# Fitting a nanobody to an arginine-rich strand edge

Arginine makes a demanding binding surface. Its charged tip calls for carboxylates and hydrogen-bond acceptors, while its long, flexible stem offers a place for nonpolar packing. This site, on an RCK C-terminal domain-containing protein from Verrucomicrobiota, mixes several arginines with exposed backbone and a small hydrophobic patch, and a binder has to accommodate them all.

The target sequence: MNSRLISQRINSDPSPFVIRLSDGTRVRVAHPDFVAVSPGQVLVMGRNESVTKIDTLHIVAIEEPRRRKAKA

The starting binder, a 124-residue nanobody: QVQLVESGGGLVQAGDSLRLACAASGITSNIYQMGWFRQAPGKEREYIARIGVRGGSTYYADSVKGRYTISRDNAKNTAYLQMNSLKPEDTANYYCAADTIISDELDEDFAEYWGQGTQVTVSS

The two are predicted to dock like this:
Amino acid sequence: MNSRLISQRINSDPSPFVIRLSDGTRVRVAHPDFVAVSPGQVLVMGRNESVTKIDTLHIVAIEEPRRRKAKA
Amino acid sequence: QVQLVESGGGLVQAGDSLRLACAASGITSNIYQMGWFRQAPGKEREYIARIGVRGGSTYYADSVKGRYTISRDNAKNTAYLQMNSLKPEDTANYYCAADTIISDELDEDFAEYWGQGTQVTVSS
């Protein structure tokens, strides 16, 4: 996936979302402040300061919450 | 597919203890976390506890912290909620939930699997 899609999602809507990887792995992005995006990588930090490193070539989808709309 | 079945609910008196169980069956290898929500009549659903099954940590809502303990048995794919010093305000329908999402919290808006609920009633 082009990493600009992740950046655009973060910038347009700061609400939580999930990144789905090609192996079925799913990673929750809770807030824009806990994510860093580059052309080749997405880094997601948990509240416990753990870091999940994602190769953008393995990103297959951005998944939204089951509720229809969470924008305030 | 995963199915969650809660058990252990019932009617007790204030100060009593109960232990809830949530047994997961089916394709459970991808479950990352399990947890508990509760809903009292006329109230919003409350996220009360969570445990990671792949090395995550525990979480407790302030309303139950120090009284409730979440644990797991990986061999049985079962999460337990030990509820001590029960109060009438703990009366609710208790729901188990699980997901496959790498996160430090179980978010009800993303939770994939839900039990049918088990009623806990605490009389004074």

The structures and binding outcomes here all come from computation, and none has been measured. Numbering is sequential along each chain, with no antibody scheme applied. Mutations are always in the binder, and every arginine named belongs to the target.

The starting design engages through its CDR3 loop. Binder Ile102 pairs backbone to backbone with the strand carrying Arg26 and Arg28, while Ile101 and Phe110 pack around target Val18. Binder Glu105 and Asp107 form salt bridges with Arg28, and Glu112 with Arg26. Each round is compared with the baseline, the best design up to that point.

## Round 1: Ile102Met + Asp104Tyr + Glu112Tyr

Together, these CDR3 mutations bring a large predicted loss. In the baseline, Ile102 packs against target Thr25 and Val27, Asp104 hydrogen-bonds to the Arg47 backbone, and Glu112 pairs with Arg26. The variant has no reliable pose. Removing negative charge beside arginines is a plausible cause, but no single mutation can be blamed.

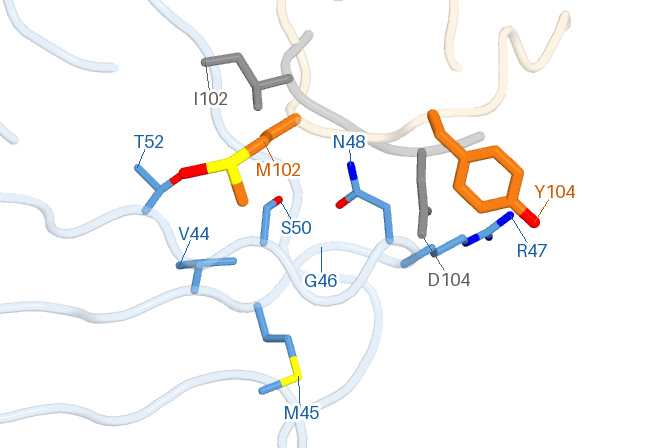
Ile102Met and Asp104Tyr near target Gly46, Arg47 and Asn48, with old side chains gray, new ones orange and target residues blue. Each close-up shows one of several predicted models, with close polar atoms joined by dashes; the text follows the consensus of the predictions, so the two can differ.

## Round 2: Asp109Trp

Asp109Trp is predicted to weaken binding. Asp109 meets Arg66 through a backbone-to-backbone hydrogen bond, which tryptophan could in principle keep. Yet the complex becomes uncertain, perhaps because the bulky indole is hard to fit beside this target loop.

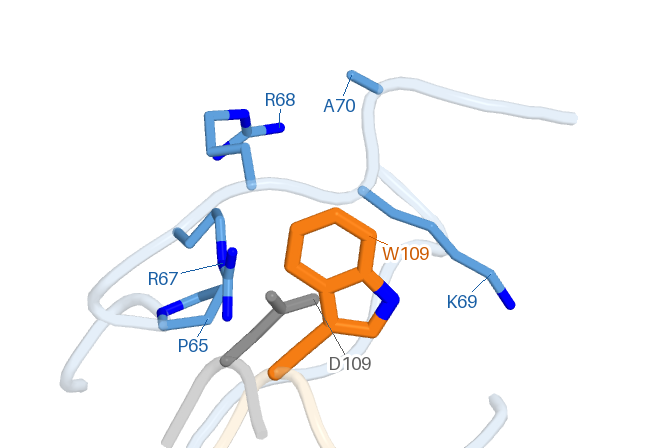
Asp109Trp with target Pro65, Arg67 and Arg68.

## Round 3: Ile101Tyr

The calculation disfavors Ile101Tyr. Isoleucine nestles among target Val18, Arg26, Val27 and Arg28, a setting suited to a compact hydrocarbon. Tyrosine is longer and polar at its tip and may not fit, though its placement is too doubtful to tell.

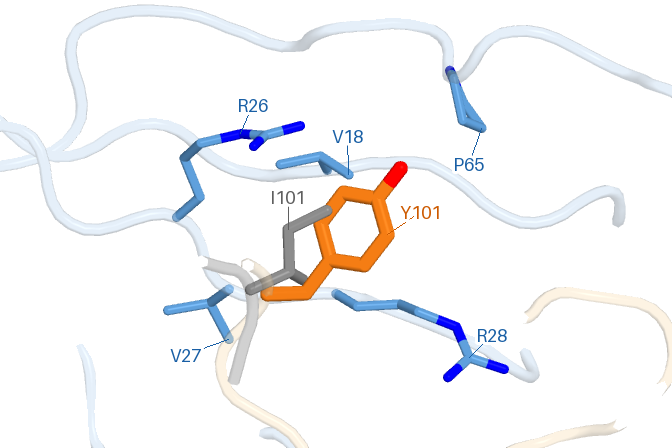
Ile101Tyr among target Val18, Arg26, Val27 and Arg28.

## Round 4: Asp104Tyr

On its own, Asp104Tyr gives a predicted loss. Aspartate rests against Arg47 and hydrogen-bonds to its backbone, whereas tyrosine leaves no dependable binding geometry. This mutation probably contributed to the larger loss in round 1.

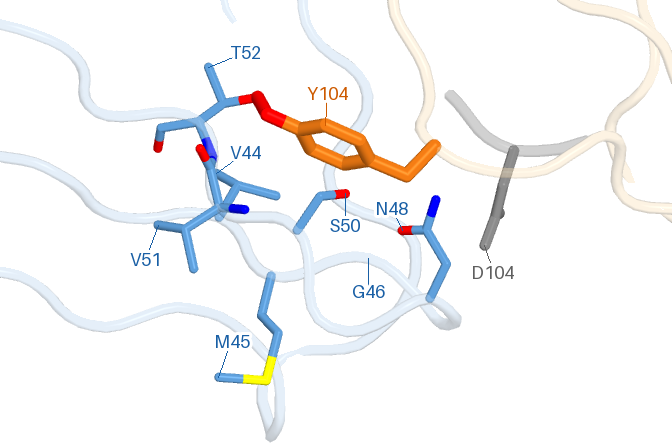
Asp104Tyr beside target Met45, Gly46 and Asn48.

## Round 5: Asp104Ala + Asp109Trp + Ala111Gln

This combination is strongly disfavored by the calculation. It alters the residue that holds Arg47 and those that hydrogen-bond through their backbones to Arg66, and no trustworthy pose emerges. Trp109 is already unfavorable alone, but the shares of Ala104 and Gln111 cannot be separated.

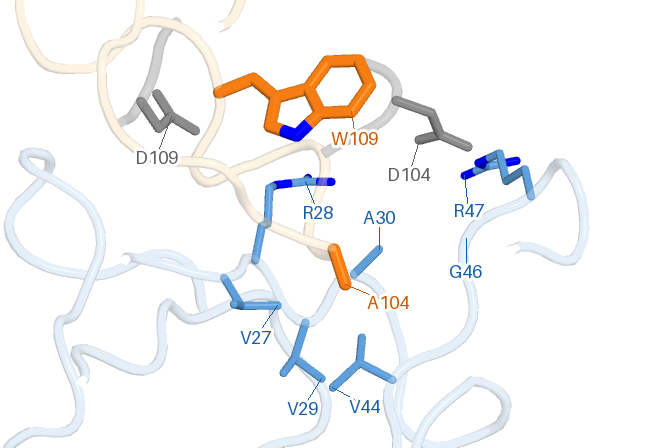
Asp104Ala and Asp109Trp, laid onto the earlier design's pose, with target Arg28, Gly46 and Arg47.

## Round 6: Asp104Ser + Glu105Lys + Asp109Leu

Predicted binding falls sharply with this trio. The acids that contacted Arg47, Arg28 and Arg66 all go, and a positive lysine replaces the salt-bridge partner of Arg28. Electrostatic mismatch is a reasonable inference, although the unresolved pose cannot confirm it.

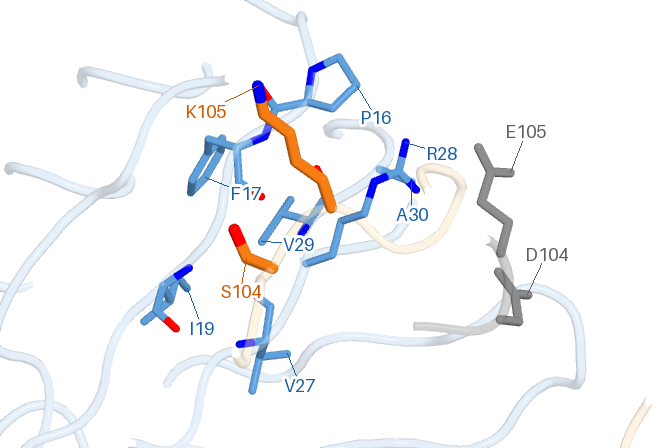
Asp104Ser and Glu105Lys, laid onto the earlier design's pose, with target Phe17, Val27 and Arg28.

## Round 7: Asp104Glu

Asp104Glu is predicted to weaken binding. The charge stays, but the carboxylate that served the Arg47 backbone now sits one methylene farther out, and the model cannot settle on a pose. Negative charge alone appears insufficient here.

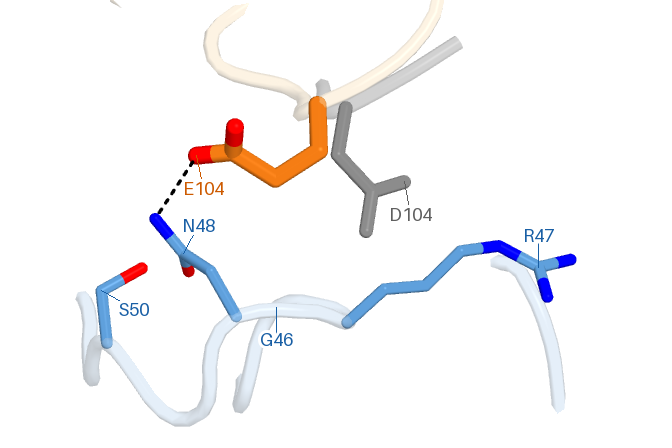
Asp104Glu next to target Gly46, Arg47 and Asn48.

## Round 8: Asp104Trp

Tryptophan at position 104 is a predicted loss. An indole can stack on arginine, but no convincing arrangement replaces the aspartate's hold on Arg47. Taken with tyrosine and glutamate, this suggests a preference for a short acid.

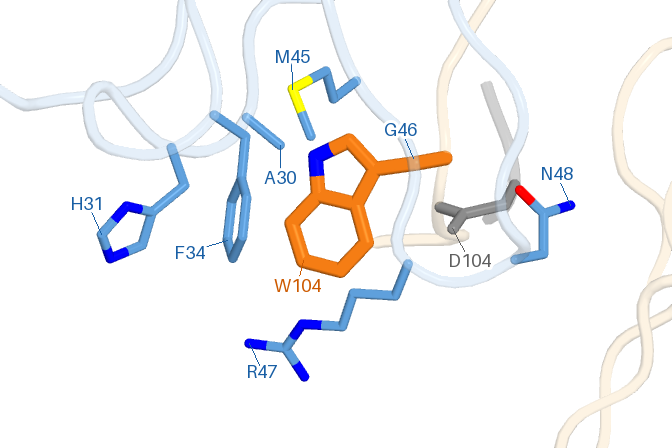
Asp104Trp near target Phe34, Gly46 and Arg47.

## Round 9: Glu105Asp

The calculation disfavors Glu105Asp. Glutamate forms a salt bridge with Arg28, and with aspartate the docking becomes uncertain. The shorter side chain may struggle to reach, so these neighboring acids seem to need different lengths.

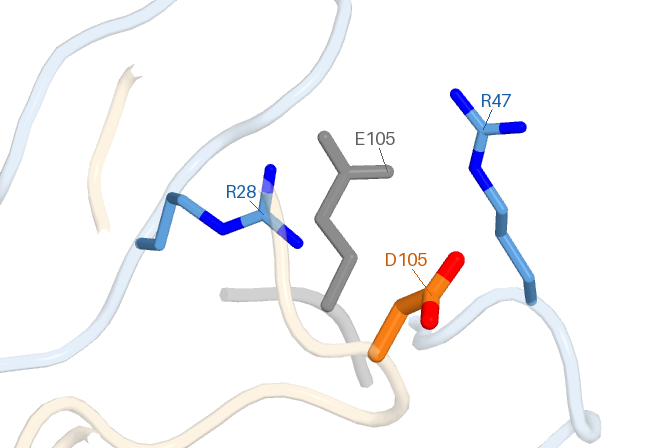
Glu105Asp with target Arg28 and Arg47.

## Round 10: Thr100Asn

Thr100Asn, in CDR3, yields a predicted gain and becomes the baseline. Both threonine and asparagine hydrogen-bond to Arg26. The amide may meet the arginine at a better angle, but the contacts themselves do not explain the improvement.

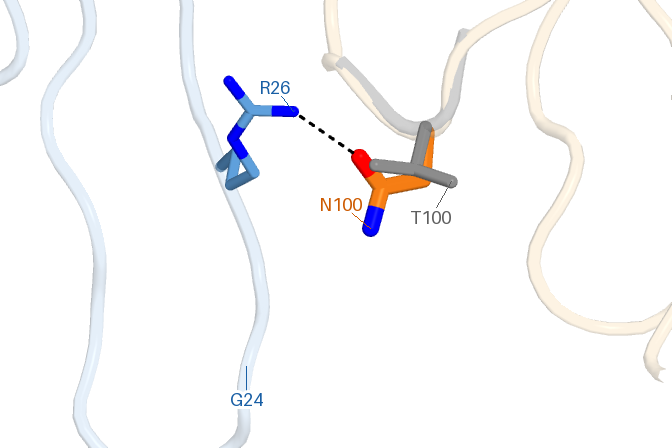
Thr100Asn beside target Gly24 and Arg26.

## Round 11: Asp109Gly

Asp109Gly leaves predicted binding essentially unchanged, so the baseline keeps its aspartate. The backbone hydrogen bond with Arg66 survives without any side chain, suggesting that this position contributes mainly through its main chain.

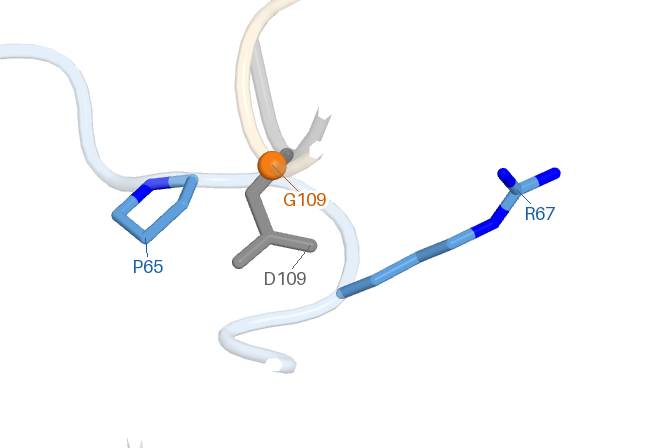
Asp109Gly near target Pro65 and Arg67.

## Round 12: Gly52Asn + Asp109Gly + Ala111Val

This set is predicted to strengthen binding, and all three mutations carry forward. Binder position 52, in CDR2, makes no persistent target contact before or after, and Gly109 preserves the backbone bond with Arg66. Ala111 only grazes Arg66 in the baseline, while Val111 hydrogen-bonds to it through its backbone. Valine's taste for extended conformations could help, but the gain belongs to the combination.

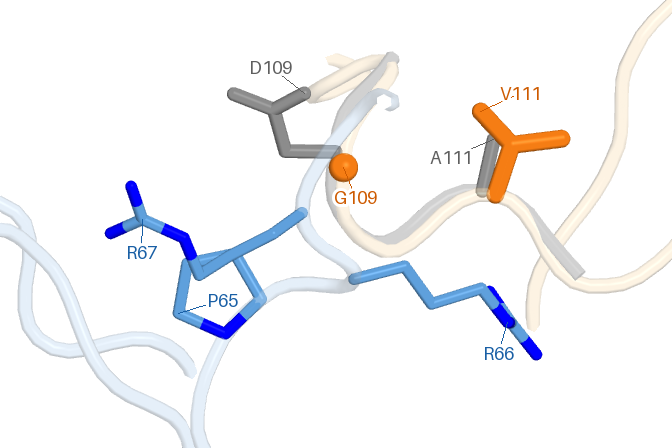
Asp109Gly and Ala111Val alongside target Pro65, Arg66 and Arg67.

## Round 13: Phe110Leu

Phe110Leu causes a large predicted loss. The CDR3 phenylalanine packs against target Phe17, Val18, Glu64 and Pro65, and with leucine no credible pose remains. Hydrophobicity is apparently not enough; the broad, flat ring probably covers this patch in a way a smaller, branched side chain cannot.

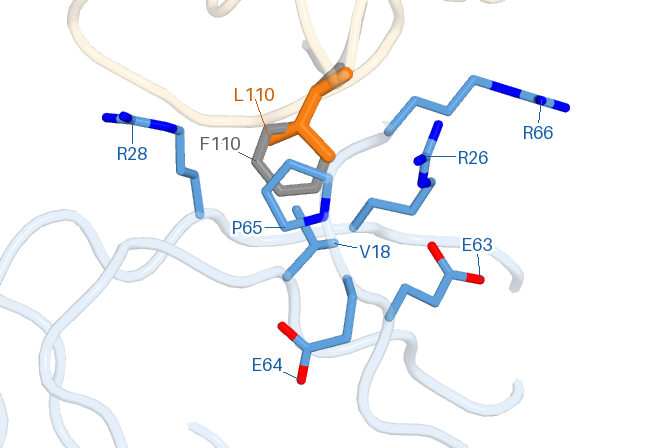
Phe110Leu with target Val18, Glu64 and Pro65.

## Round 14: Gly55Asp

Gly55Asp is favored by the calculation and joins the baseline. Neither residue at this CDR2 position touches the target consistently. Elsewhere, binder Tyr59 gains packing against Arg47, while the Asn100 bond to Arg26, the Val111 bond to Arg66 and the packing of Glu105 on Arg28 disappear. The effect looks indirect, perhaps a shift in CDR2 or longer-range attraction to a positive surface.

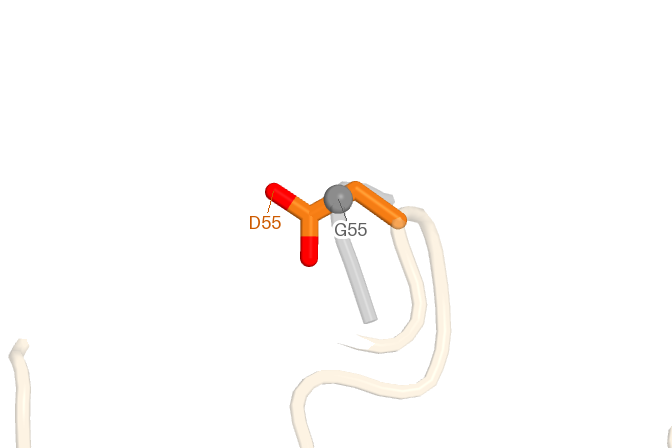
Gly55Asp, with no target residue close enough to be drawn.

## Round 15: Gly109Asp

Restoring aspartate with Gly109Asp produces a predicted loss. It keeps the backbone bond with Arg66 and even adds packing against target Pro65 and Arg68, so the contacts do not account for the result. The same exchange was neutral in round 11, which suggests that glycine's benefit, possibly its backbone freedom, depends on the mutations adopted since.

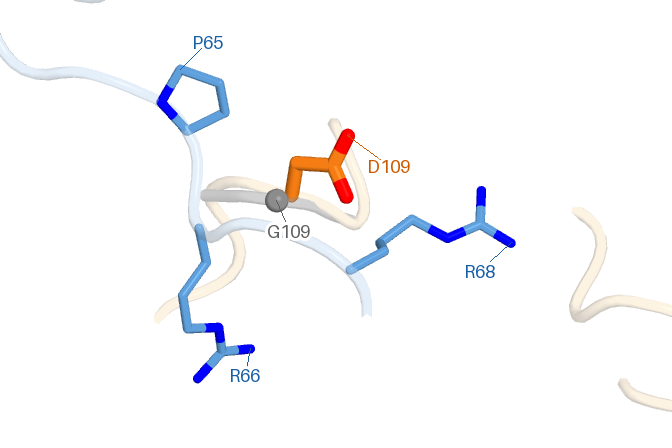
Gly109Asp beside target Pro65, Arg66 and Arg68.

## Round 16: Glu105Phe

Glu105Phe is predicted to weaken binding greatly. In this baseline, the glutamate forms salt bridges with both Arg28 and Arg47, whereas phenylalanine merely lies against Arg28. Binder Asp104 also loses its packing on target Gly46, though Asn100 regains its bond to Arg26. Considered with the aspartate result, position 105 seems to need both charge and reach.

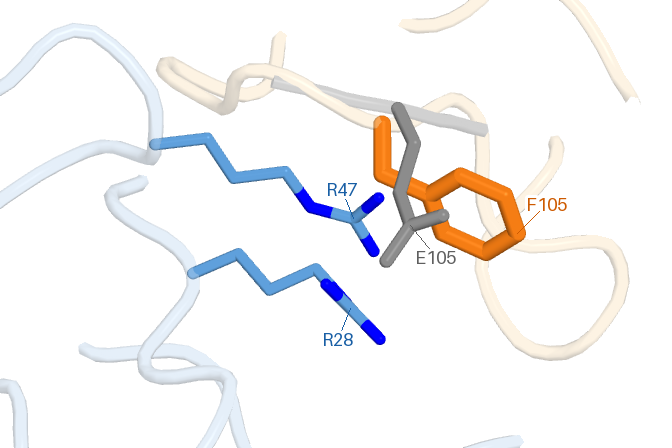
Glu105Phe with target Arg28 and Arg47.

## Round 17: Ser103Gly

The calculation disfavors Ser103Gly. Serine packs against Arg28 from CDR3, and glycine hardly reaches it. Tyr59 loses its packing on Arg47, while the Asn100, Glu105 and Val111 contacts shed in round 14 return without rescuing the design. A small side chain here may help hold the loop in place.

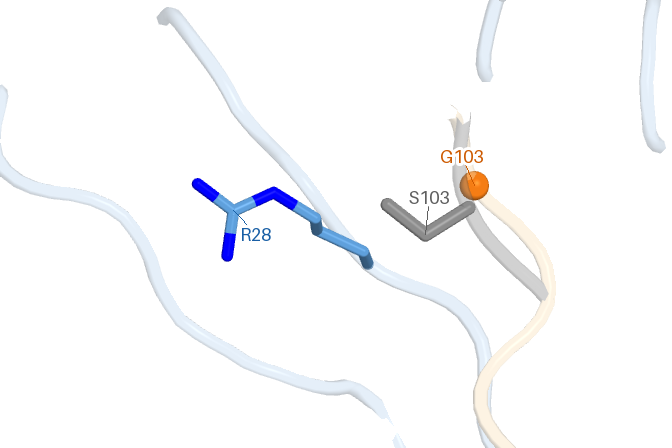
Ser103Gly next to target Arg28.

## Round 18: Tyr59Phe + Asp104Glu + Gly109Pro

These mutations add up to a large predicted loss. Tyr59 in CDR2 hydrogen-bonds to Arg47 and packs against it, but phenylalanine, lacking the hydroxyl, only brushes it. Glu104 retains the aspartate's contacts and adds a salt bridge with Arg47 and a bond to the backbone of target Asn48. Pro109 keeps the Arg66 bond and packs on target Pro65 and Lys69.

The missing hydroxyl, the longer acid already disfavored in round 7 and the rigid proline could each contribute. Extra contacts evidently do not guarantee a better prediction.

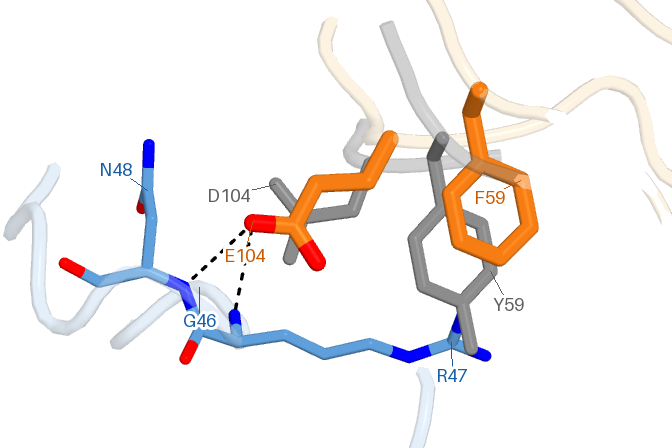
Asp104Glu and Tyr59Phe around target Gly46, Arg47 and Asn48.

## Round 19: Ser103Asp

Ser103Asp is strongly disfavored by the calculation. Aspartate turns the serine's packing on Arg28 into a salt bridge, and binder Asp99 and Asn100 gain contacts with Arg26, the latter also with target Gly24. However, Ile102 loses its backbone bond with Arg28 and its packing on target Val27, and Tyr59 no longer packs on Arg47. The new charge pair seems to pull the loop away from its strand pairing.

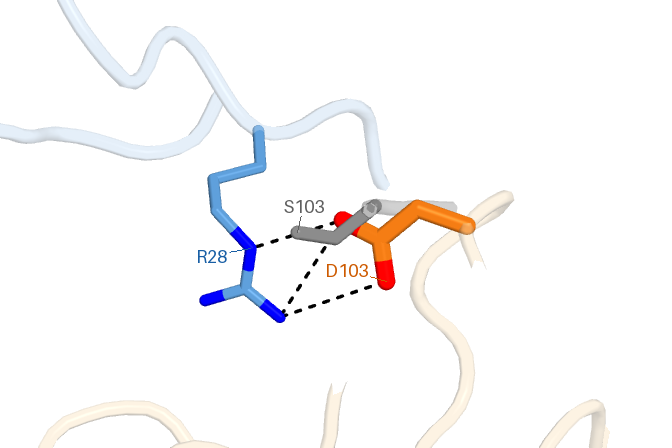
Ser103Asp beside target Arg28.

## The resulting design

The best design is the baseline from round 14, carrying Gly52Asn + Gly55Asp + Thr100Asn + Asp109Gly + Ala111Val. Its predicted binding is far better than the starting design's, although confidence in the modelled interface is only moderate.

Its sequence: QVQLVESGGGLVQAGDSLRLACAASGITSNIYQMGWFRQAPGKEREYIARINVRDGSTYYADSVKGRYTISRDNAKNTAYLQMNSLKPEDTANYYCAADNIISDELDEGFVEYWGQGTQVTVSS

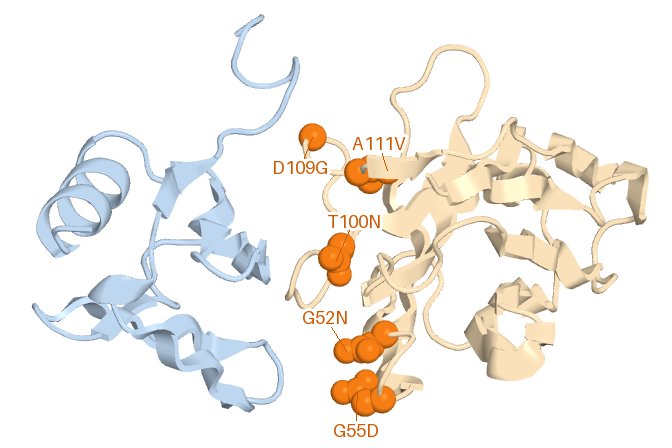
The whole final complex, with the target pale blue, the binder pale orange and the side chains that differ from the start as orange spheres.

## What this target wants

The predictions favor a CDR3 that runs along the target strand, with Ile102 pairing its backbone to Arg26 and Arg28. Nonpolar packing around target Val18 is best served by a compact aliphatic Ile101 and an aromatic Phe110. Position 103 does best with a small, neutral serine.

Around that core, the calculation favors precisely placed acids: a short Asp104 at the Arg47 backbone and a longer Glu105 reaching Arg28 and Arg47. Asp107 and Glu112 supply further salt bridges, and Tyr59 offers Arg47 a ring and a hydroxyl, though none of these three is tested alone. Glycine suits the backbone contact at 109 in the final setting. Asn100 and Asp55 each bring a predicted gain without a lasting target contact, while Asn52 and Val111 are supported only as part of a set.

The predictions argue against bulky aromatics at 101, 104, 105 and 109, against leucine at 110, and against swapping the acid lengths at 104 and 105. They also warn against an extra acid at 103, where a new salt bridge comes at the expense of backbone pairing.